Variants of a nanobody against an HTH arsR-type domain-containing protein

The target was an HTH arsR-type domain-containing protein.

Target sequence: MSKSEAGLKLLPVIEQGCCAPLAAEPLSSEQSVDLAKAFKALGDPVRLRLLSLITSAQGESCVCDLTAAFDLTGPTISHHLKVLREAGLVGSERRGTWVYYWPRTETLSQLSGLLSAPGLVPGS

Starting nanobody, numbered sequentially along the chain: QLQLVESGGGLVQAGGSMRLSCAASRNSGEYEGGWHRQAPGKQRELVAKIFASITYYADSVKGRFTISRDNTKNTVYLQMNSLKVEDTAVYYCAAFEFETDEAYWGQGTQVTVSS

In silico complex, binder last:
Amino acid sequence: MSKSEAGLKLLPVIEQGCCAPLAAEPLSSEQSVDLAKAFKALGDPVRLRLLSLITSAQGESCVCDLTAAFDLTGPTISHHLKVLREAGLVGSERRGTWVYYWPRTETLSQLSGLLSAPGLVPGS
Amino acid sequence: QLQLVESGGGLVQAGGSMRLSCAASRNSGEYEGGWHRQAPGKQRELVAKIFASITYYADSVKGRFTISRDNTKNTVYLQMNSLKVEDTAVYYCAAFEFETDEAYWGQGTQVTVSS
């Protein structure tokens, strides 16, 4: 287990295992604030593409491969990756001069469950 | 502190070729090297970049420009072929270290393409 990701703060709601589908239970005020940060991080075409590149890779992604997909500067890509990491959507690790990224699948699974179709909502 | 020194600019006729060089003052390990340009009255734009032998080119230069890196010399090159008048600009080399979040720029070199 990587202790370097343990030093980065995940959003409390995502870390603790949110949430019933929206159709099953309304969000609390606190839940909506925390979840909005995650969705705001995805609400950018560059960040959505970065996340898709990271999640579709087999294993970890070197930042060198990620930046190659864009006509953006290194500082701009670094900023977007930081936003994704701080939203709990990706993990990262510096290994010498290289930086590697991976999806935080627990977070993605929880967001997917939140948006799931009503036809699978329990009859409770 | 990384210092970048550009060389190779100047005057060239349209259709001609020119190579720009960007030498780094130390071996900083792996960094994203790049070339940007700024034409009079326009915003600085990315031309090409290279990181770990992986390259990217702006659409306006694809097929004409080649970026490369010689790690033994800590130098990034931009080979410019089939030059057009619209390639006239000040060209800046850049380096970015993702592990430290540090950016470095050269002083710029003028490239002028005459018709």

All structures and changes in binding described here were computed, and none was measured experimentally.

Round 1 combined A52G/Y56M/D101Y. In the nanobody's CDR2, Ala52 lay against target Cys64 and Trp98, and Tyr56 against target Phe70 and Asp71, while Asp101 in CDR3 hydrogen-bonded to target Ser78. Predicted affinity fell sharply. The variant could not be placed reliably on the target, and the loss could not be assigned to any one mutation.

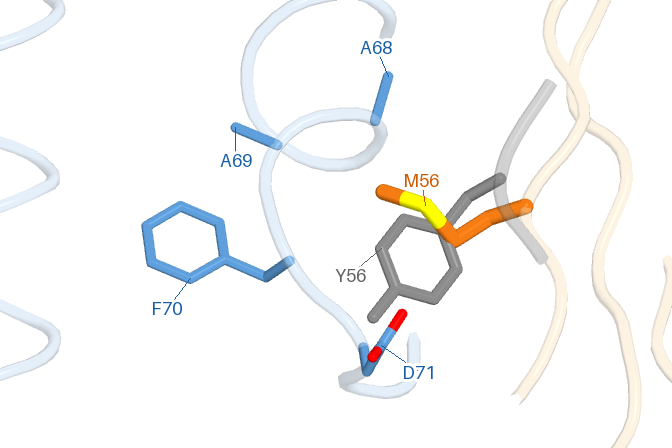
Y56M beside target Phe70 and Asp71, with the old side chain in gray, the new one in orange and target residues in blue. Throughout, dashed lines are the polar contacts of just the one model drawn; some don't hold up in repeat predictions, and the text doesn't count them.

Round 2 tested A52M alone, enlarging the small side chain that met target Cys64 and Trp98. Predicted binding was much weaker. No dependable binding geometry emerged, but a site suited to a methyl group may lack room for methionine.

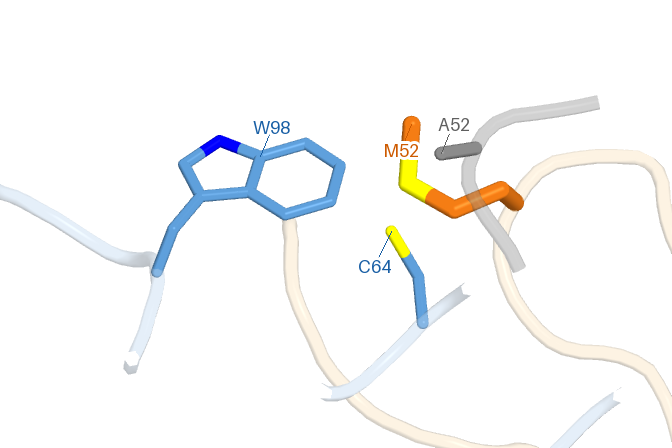
A52M with target Cys64 and Trp98.

In round 3, E30T/K49F/F96I altered all three CDRs. Glu30 in CDR1 touched target Trp98, and Phe96 in CDR3 covered target Gly74, Pro75 and Ser78. Lys49 in CDR2 hydrogen-bonded to the target backbone at Thr67, Phe70 and Leu72, and to the Thr67 side chain. The set was computed to be highly unfavorable. Its contacts were uncertain, although phenylalanine's inability to donate those hydrogen bonds plausibly contributed.

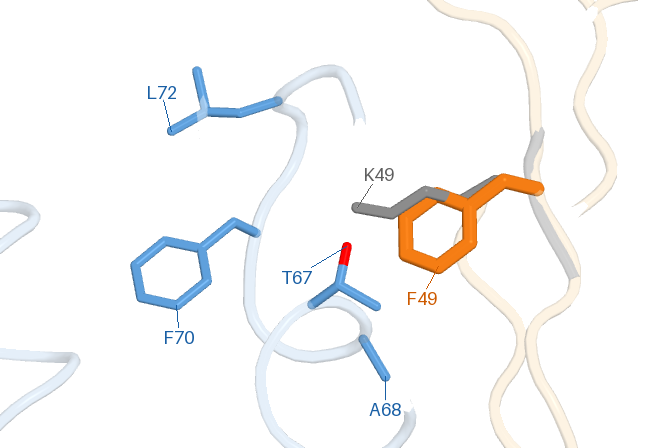
K49F overlaid on the parent complex near target Thr67, Phe70 and Leu72.

Round 4 introduced F51L in CDR2, where the phenylalanine rested against target Val63, Cys64 and Trp98. The mutation was predicted to destabilize the complex greatly. The modelled placement was unreliable; in this background, the smaller leucine may have left too little hydrophobic contact.

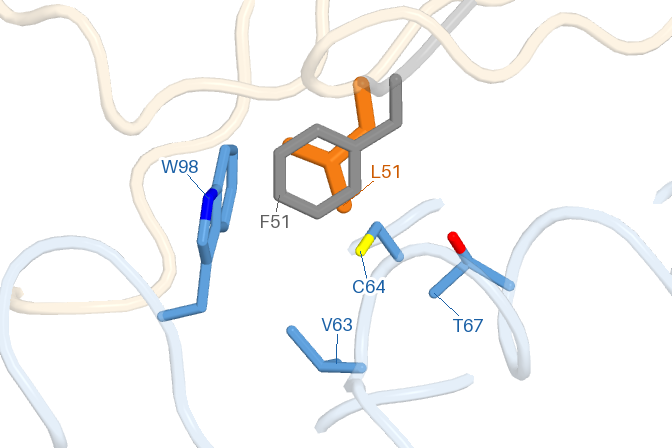
F51L with target Val63, Cys64 and Trp98.

Round 5 made K49N, replacing the lysine that bonded to target Thr67, Phe70 and Leu72. Predicted affinity fell steeply, and no clear binding mode remained. Asparagine can donate hydrogen bonds, but it probably lacked the reach and positive charge to engage this cluster of backbone carbonyls.

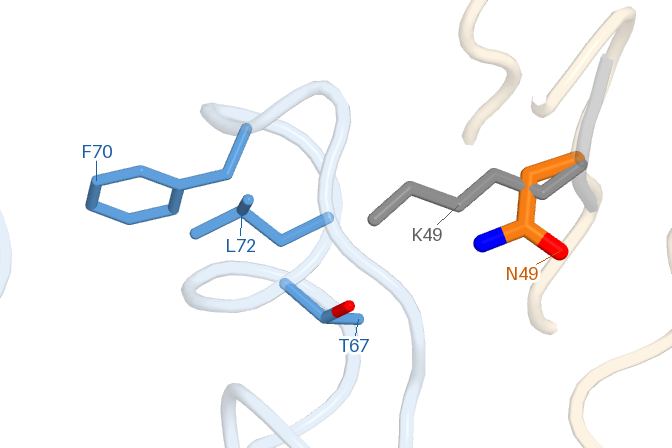
K49N superimposed on the parent complex beside target Thr67, Phe70 and Leu72.

Round 6 brought together E30G/F51L/D101E. Nanobody Glu30 and Phe51 both touched target Trp98, Phe51 also met Val63 and Cys64, and Asp101 bonded to target Ser78. Much weaker binding was predicted, with no trustworthy contacts to examine. F51L had been enough for a large loss alone, and the other mutations did not rescue it.

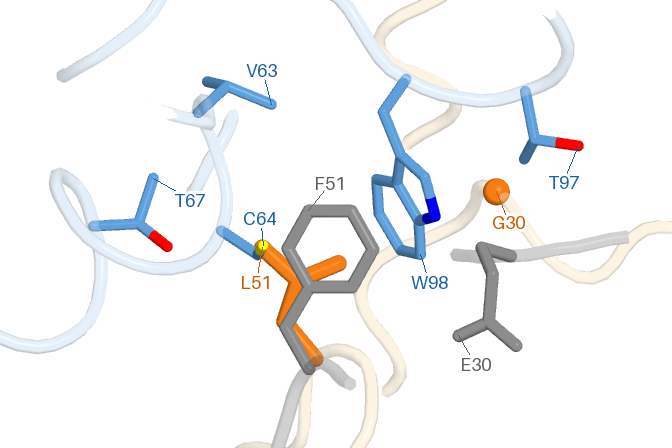
F51L and E30G near target Val63, Cys64, Thr97 and Trp98.

In round 7, F98N replaced a CDR3 ring nestled among the target's helical residues Val63, Thr67, Gly74, Ile77 and Ser78. This was computed to be strongly unfavorable. The nanobody's position became uncertain, presumably because a small polar amide could not fill that largely nonpolar site.

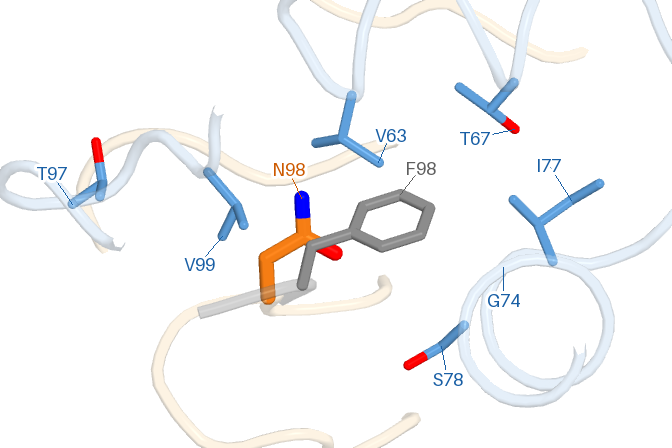
F98N overlaid on the parent complex among target Val63, Thr67, Gly74, Ile77 and Ser78.

Round 8 tested E30D, shortening the glutamate that touched target Trp98. Predicted affinity fell, so the starting design remained the parent sequence. The new contacts could not be established, but since the charge was unchanged, reduced reach was a possible cause.

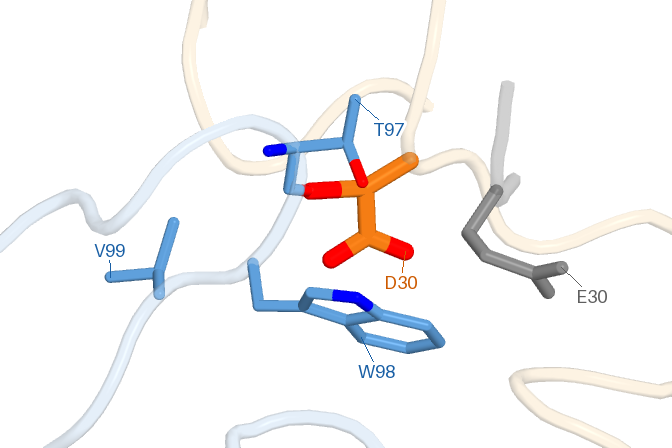
E30D with target Thr97, Trp98 and Val99.

Round 9 applied F51L/I54R/E99T. Phe51 contacted target Val63, Cys64 and Trp98, and Ile54 in CDR2 contacted target Cys64, Asp65 and Ala68. Glu99 in CDR3 lay against target Arg94 and Thr97, with a backbone hydrogen bond to Arg94. Predicted affinity rose, and this variant became the parent sequence. Arg54 formed a salt bridge with target Asp65, Thr99 kept its predecessor's contacts and added Trp98, and Leu51 retained Cys64 and Trp98. Because F51L alone had been unfavorable, its companions probably compensated for it or changed its fit, perhaps through the new charge pair.

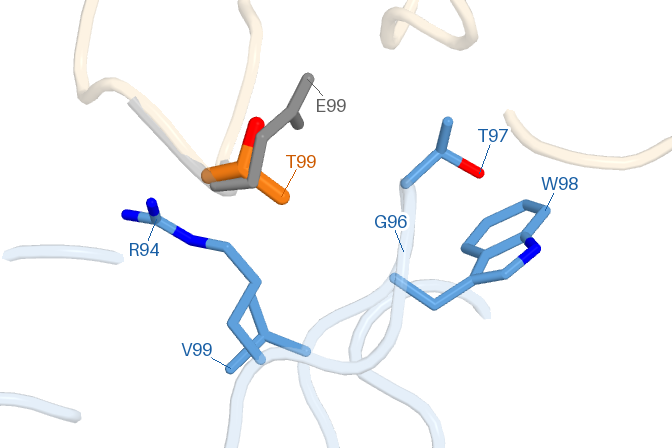
E99T with target Arg94, Thr97 and Trp98.

Round 10 added T55V/F96T. Thr55 in CDR2 had no persistent target contact, whereas Phe96 covered target Gly74, Pro75 and Ser78. The pair was predicted to destabilize the complex severely and gave no reliable arrangement. Loss of the ring's broad contact with the helix seemed the likelier cause, though it was not isolated.

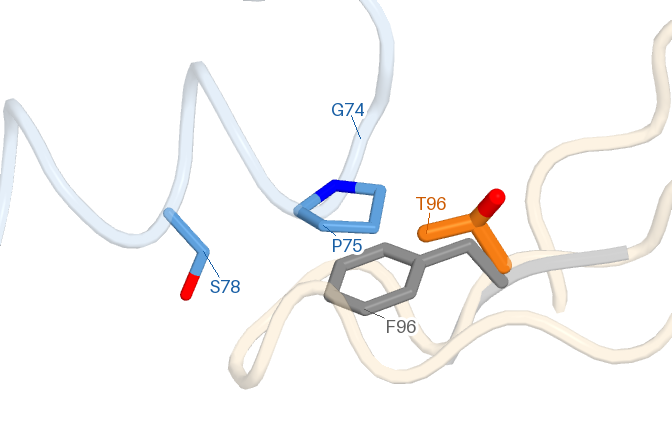
F96T superimposed on the parent complex beside target Gly74, Pro75 and Ser78.

Round 11 made K49N in the new parent sequence, where the lysine still bonded to target Thr67, Phe70 and Leu72. Predicted binding was again far weaker and the geometry ill defined. The gains of round 9 apparently could not substitute for these hydrogen bonds.

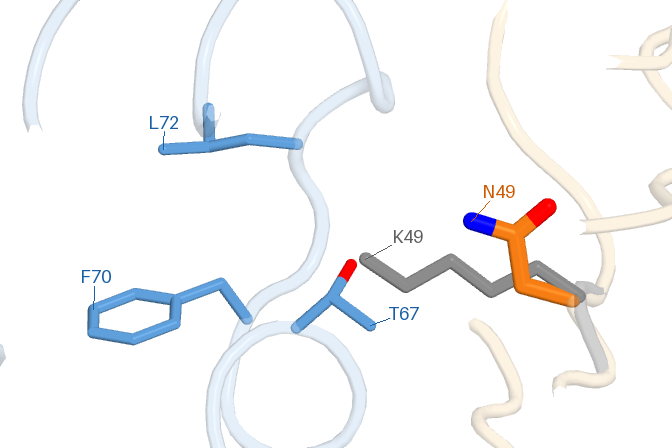
K49N overlaid on the parent complex with target Thr67, Phe70 and Leu72.

Round 12 introduced G33V/Y56F. Gly33 in CDR1 made no consistent contact, and Tyr56 lay against the target loop at Phe70 and Asp71. The pair was computed to be favorable and was carried forward. Phe56 kept the same partners, suggesting that the hydroxyl was dispensable, and Val33 did not engage the target. Elsewhere, Thr99 exchanged target Thr97 for Val99, and Glu30 left target Trp98. These contacts did not clearly explain the gain; valine may have stiffened CDR1.

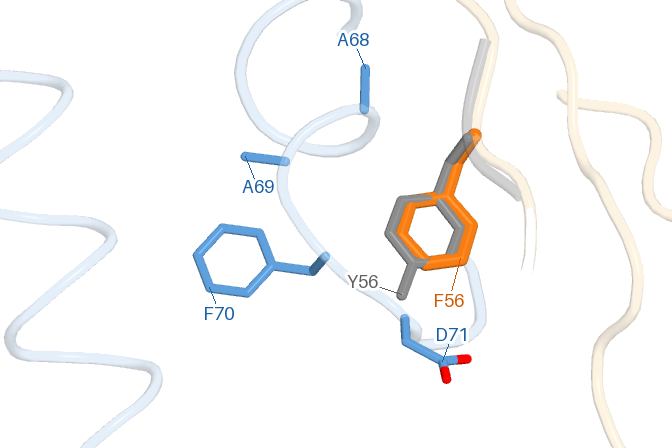
Y56F with target Ala68, Ala69, Phe70 and Asp71.

In round 13, E32R reversed the charge of a CDR1 residue that touched target Thr67 and hydrogen-bonded to it and to the Gly74 backbone. Predicted affinity fell sharply, leaving no credible placement. Arginine is bulkier and probably could not take over glutamate's role as a hydrogen-bond acceptor.

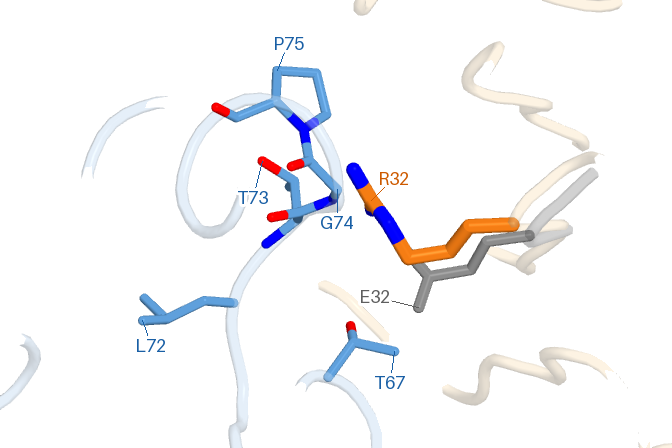
E32R superimposed on the parent complex near target Thr67 and Gly74.

Round 14 tested E97N at a CDR3 position with no lasting target contact. Stronger binding was predicted, and the mutation joined the parent sequence. Asn97 also stayed off the target, while Thr99 lost its contact with target Val99, so the contacts offered no explanation. Removing a charge from the acidic CDR3 may have helped indirectly.

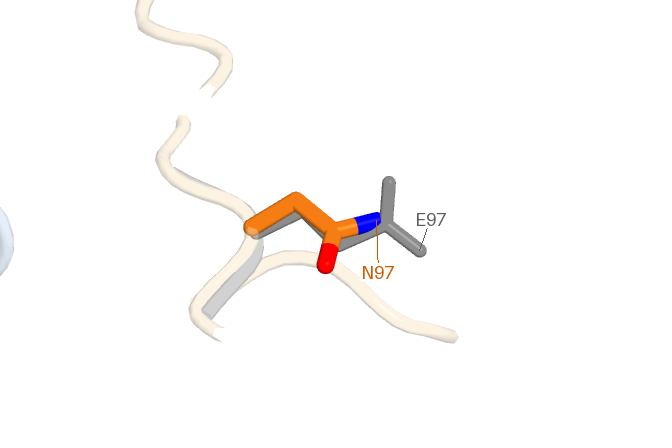
E97N, with no target residue near enough to be shown.

Round 15 made F56V/F96I, replacing the ring against target Phe70 and Asp71 and the ring against Gly74, Pro75 and Ser78. The combination was computed to be highly unfavorable. Val56 touched target Ala68 and Asp71 but lost Phe70, Ile96 lost Ser78, and nanobody His36 gained a contact with target Thr73. The smaller branched side chains probably covered these surfaces less fully.

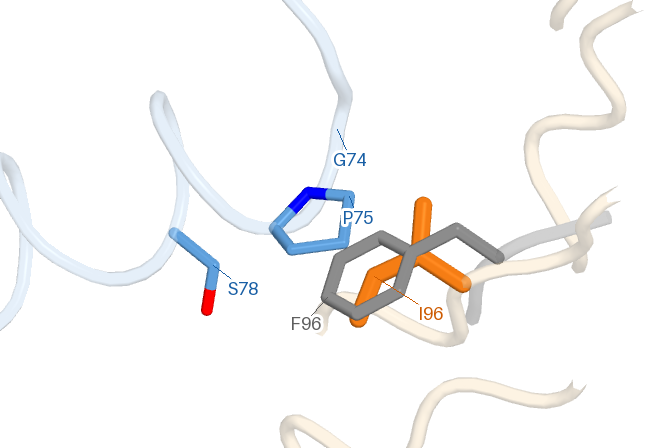
F96I with target Gly74, Pro75 and Ser78.

Round 16 introduced R54N/T99N/D101S. Arg54 paired with target Asp65 and touched Cys64 and Ala68, Thr99 touched target Arg94, and Asp101 bonded to target Ser78. Predicted affinity was essentially unchanged, and the parent sequence was retained. Asn54 hydrogen-bonded to target Asp65 and the Cys64 backbone, Asn99 added a bond to the target backbone at Thr97, and Leu51 reached Val63. These gains may have offset the loss of the salt bridge and of the bond to Ser78, which Ser101 only grazed.

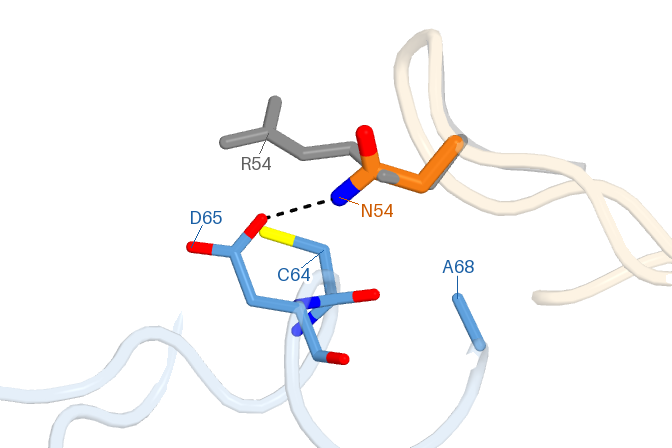
R54N with target Cys64, Asp65 and Ala68.

Round 17 applied E30F/F96W/F98S. Glu30 by then formed a salt bridge with target Arg94 and touched Thr97, while Phe96 and Phe98 held their original sites on the target helices. Predicted binding was far weaker. Phe30 kept only Thr97, Trp96 exchanged Ser78 for Thr67, and Ser98 reached only Val63. Nanobody Glu32 and Lys49 each lost an interaction with target Thr67, and Arg54 left Ala68. Vacating the Phe98 site probably contributed, in line with round 7.

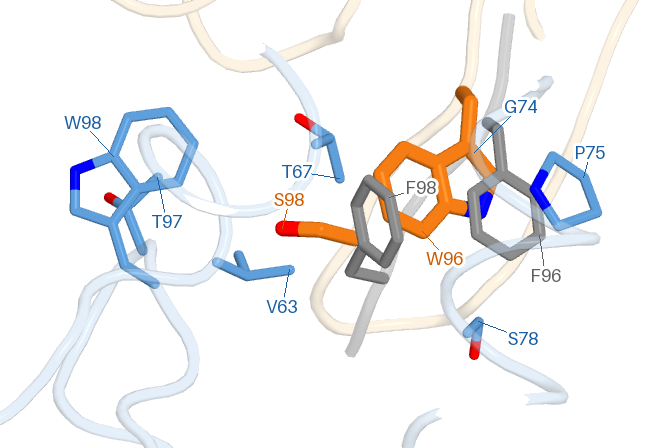
F98S and F96W among target Val63, Thr67, Gly74, Pro75 and Ser78.

The best design overall came from round 14 and carried G33V/F51L/I54R/Y56F/E97N/E99T. Its interface was modelled with confidence, and its predicted binding was much stronger than that of the starting nanobody.

Final sequence: QLQLVESGGGLVQAGGSMRLSCAASRNSGEYEVGWHRQAPGKQRELVAKILASRTFYADSVKGRFTISRDNTKNTVYLQMNSLKVEDTAVYYCAAFNFTTDEAYWGQGTQVTVSS

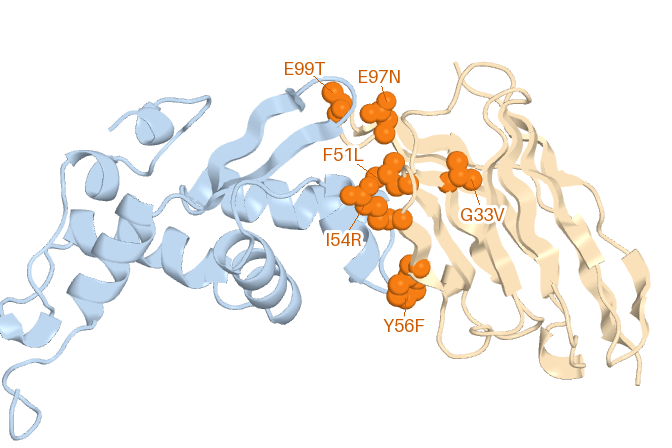
The final complex, with the target in pale blue, the nanobody in pale orange and side chains that differ from the start as orange spheres.

Against this target, the predictions favored a binder with Lys49 facing the backbone of target Thr67, Phe70 and Leu72, Glu32 bonding to Thr67 and Gly74, Phe98 filling the site around Val63 and Ile77, and a small residue at 52 beside Trp98. Single mutations at each of these positions greatly weakened predicted binding. Combined mutations also pointed to aromatic rings at 56, against target Phe70, and at 96, over Pro75.

Binder positions 54 and 99 were more accommodating, with arginine or asparagine facing target Asp65 and threonine or asparagine beside Arg94. Leu51 was favored only in the company of I54R/E99T, while Val33 and Asn97 belonged to the best design without directly engaging the target. The predictions argued against shortening Lys49 or Glu30, placing arginine at 32, enlarging Ala52, or trading the rings at 56, 96 and 98 for smaller side chains.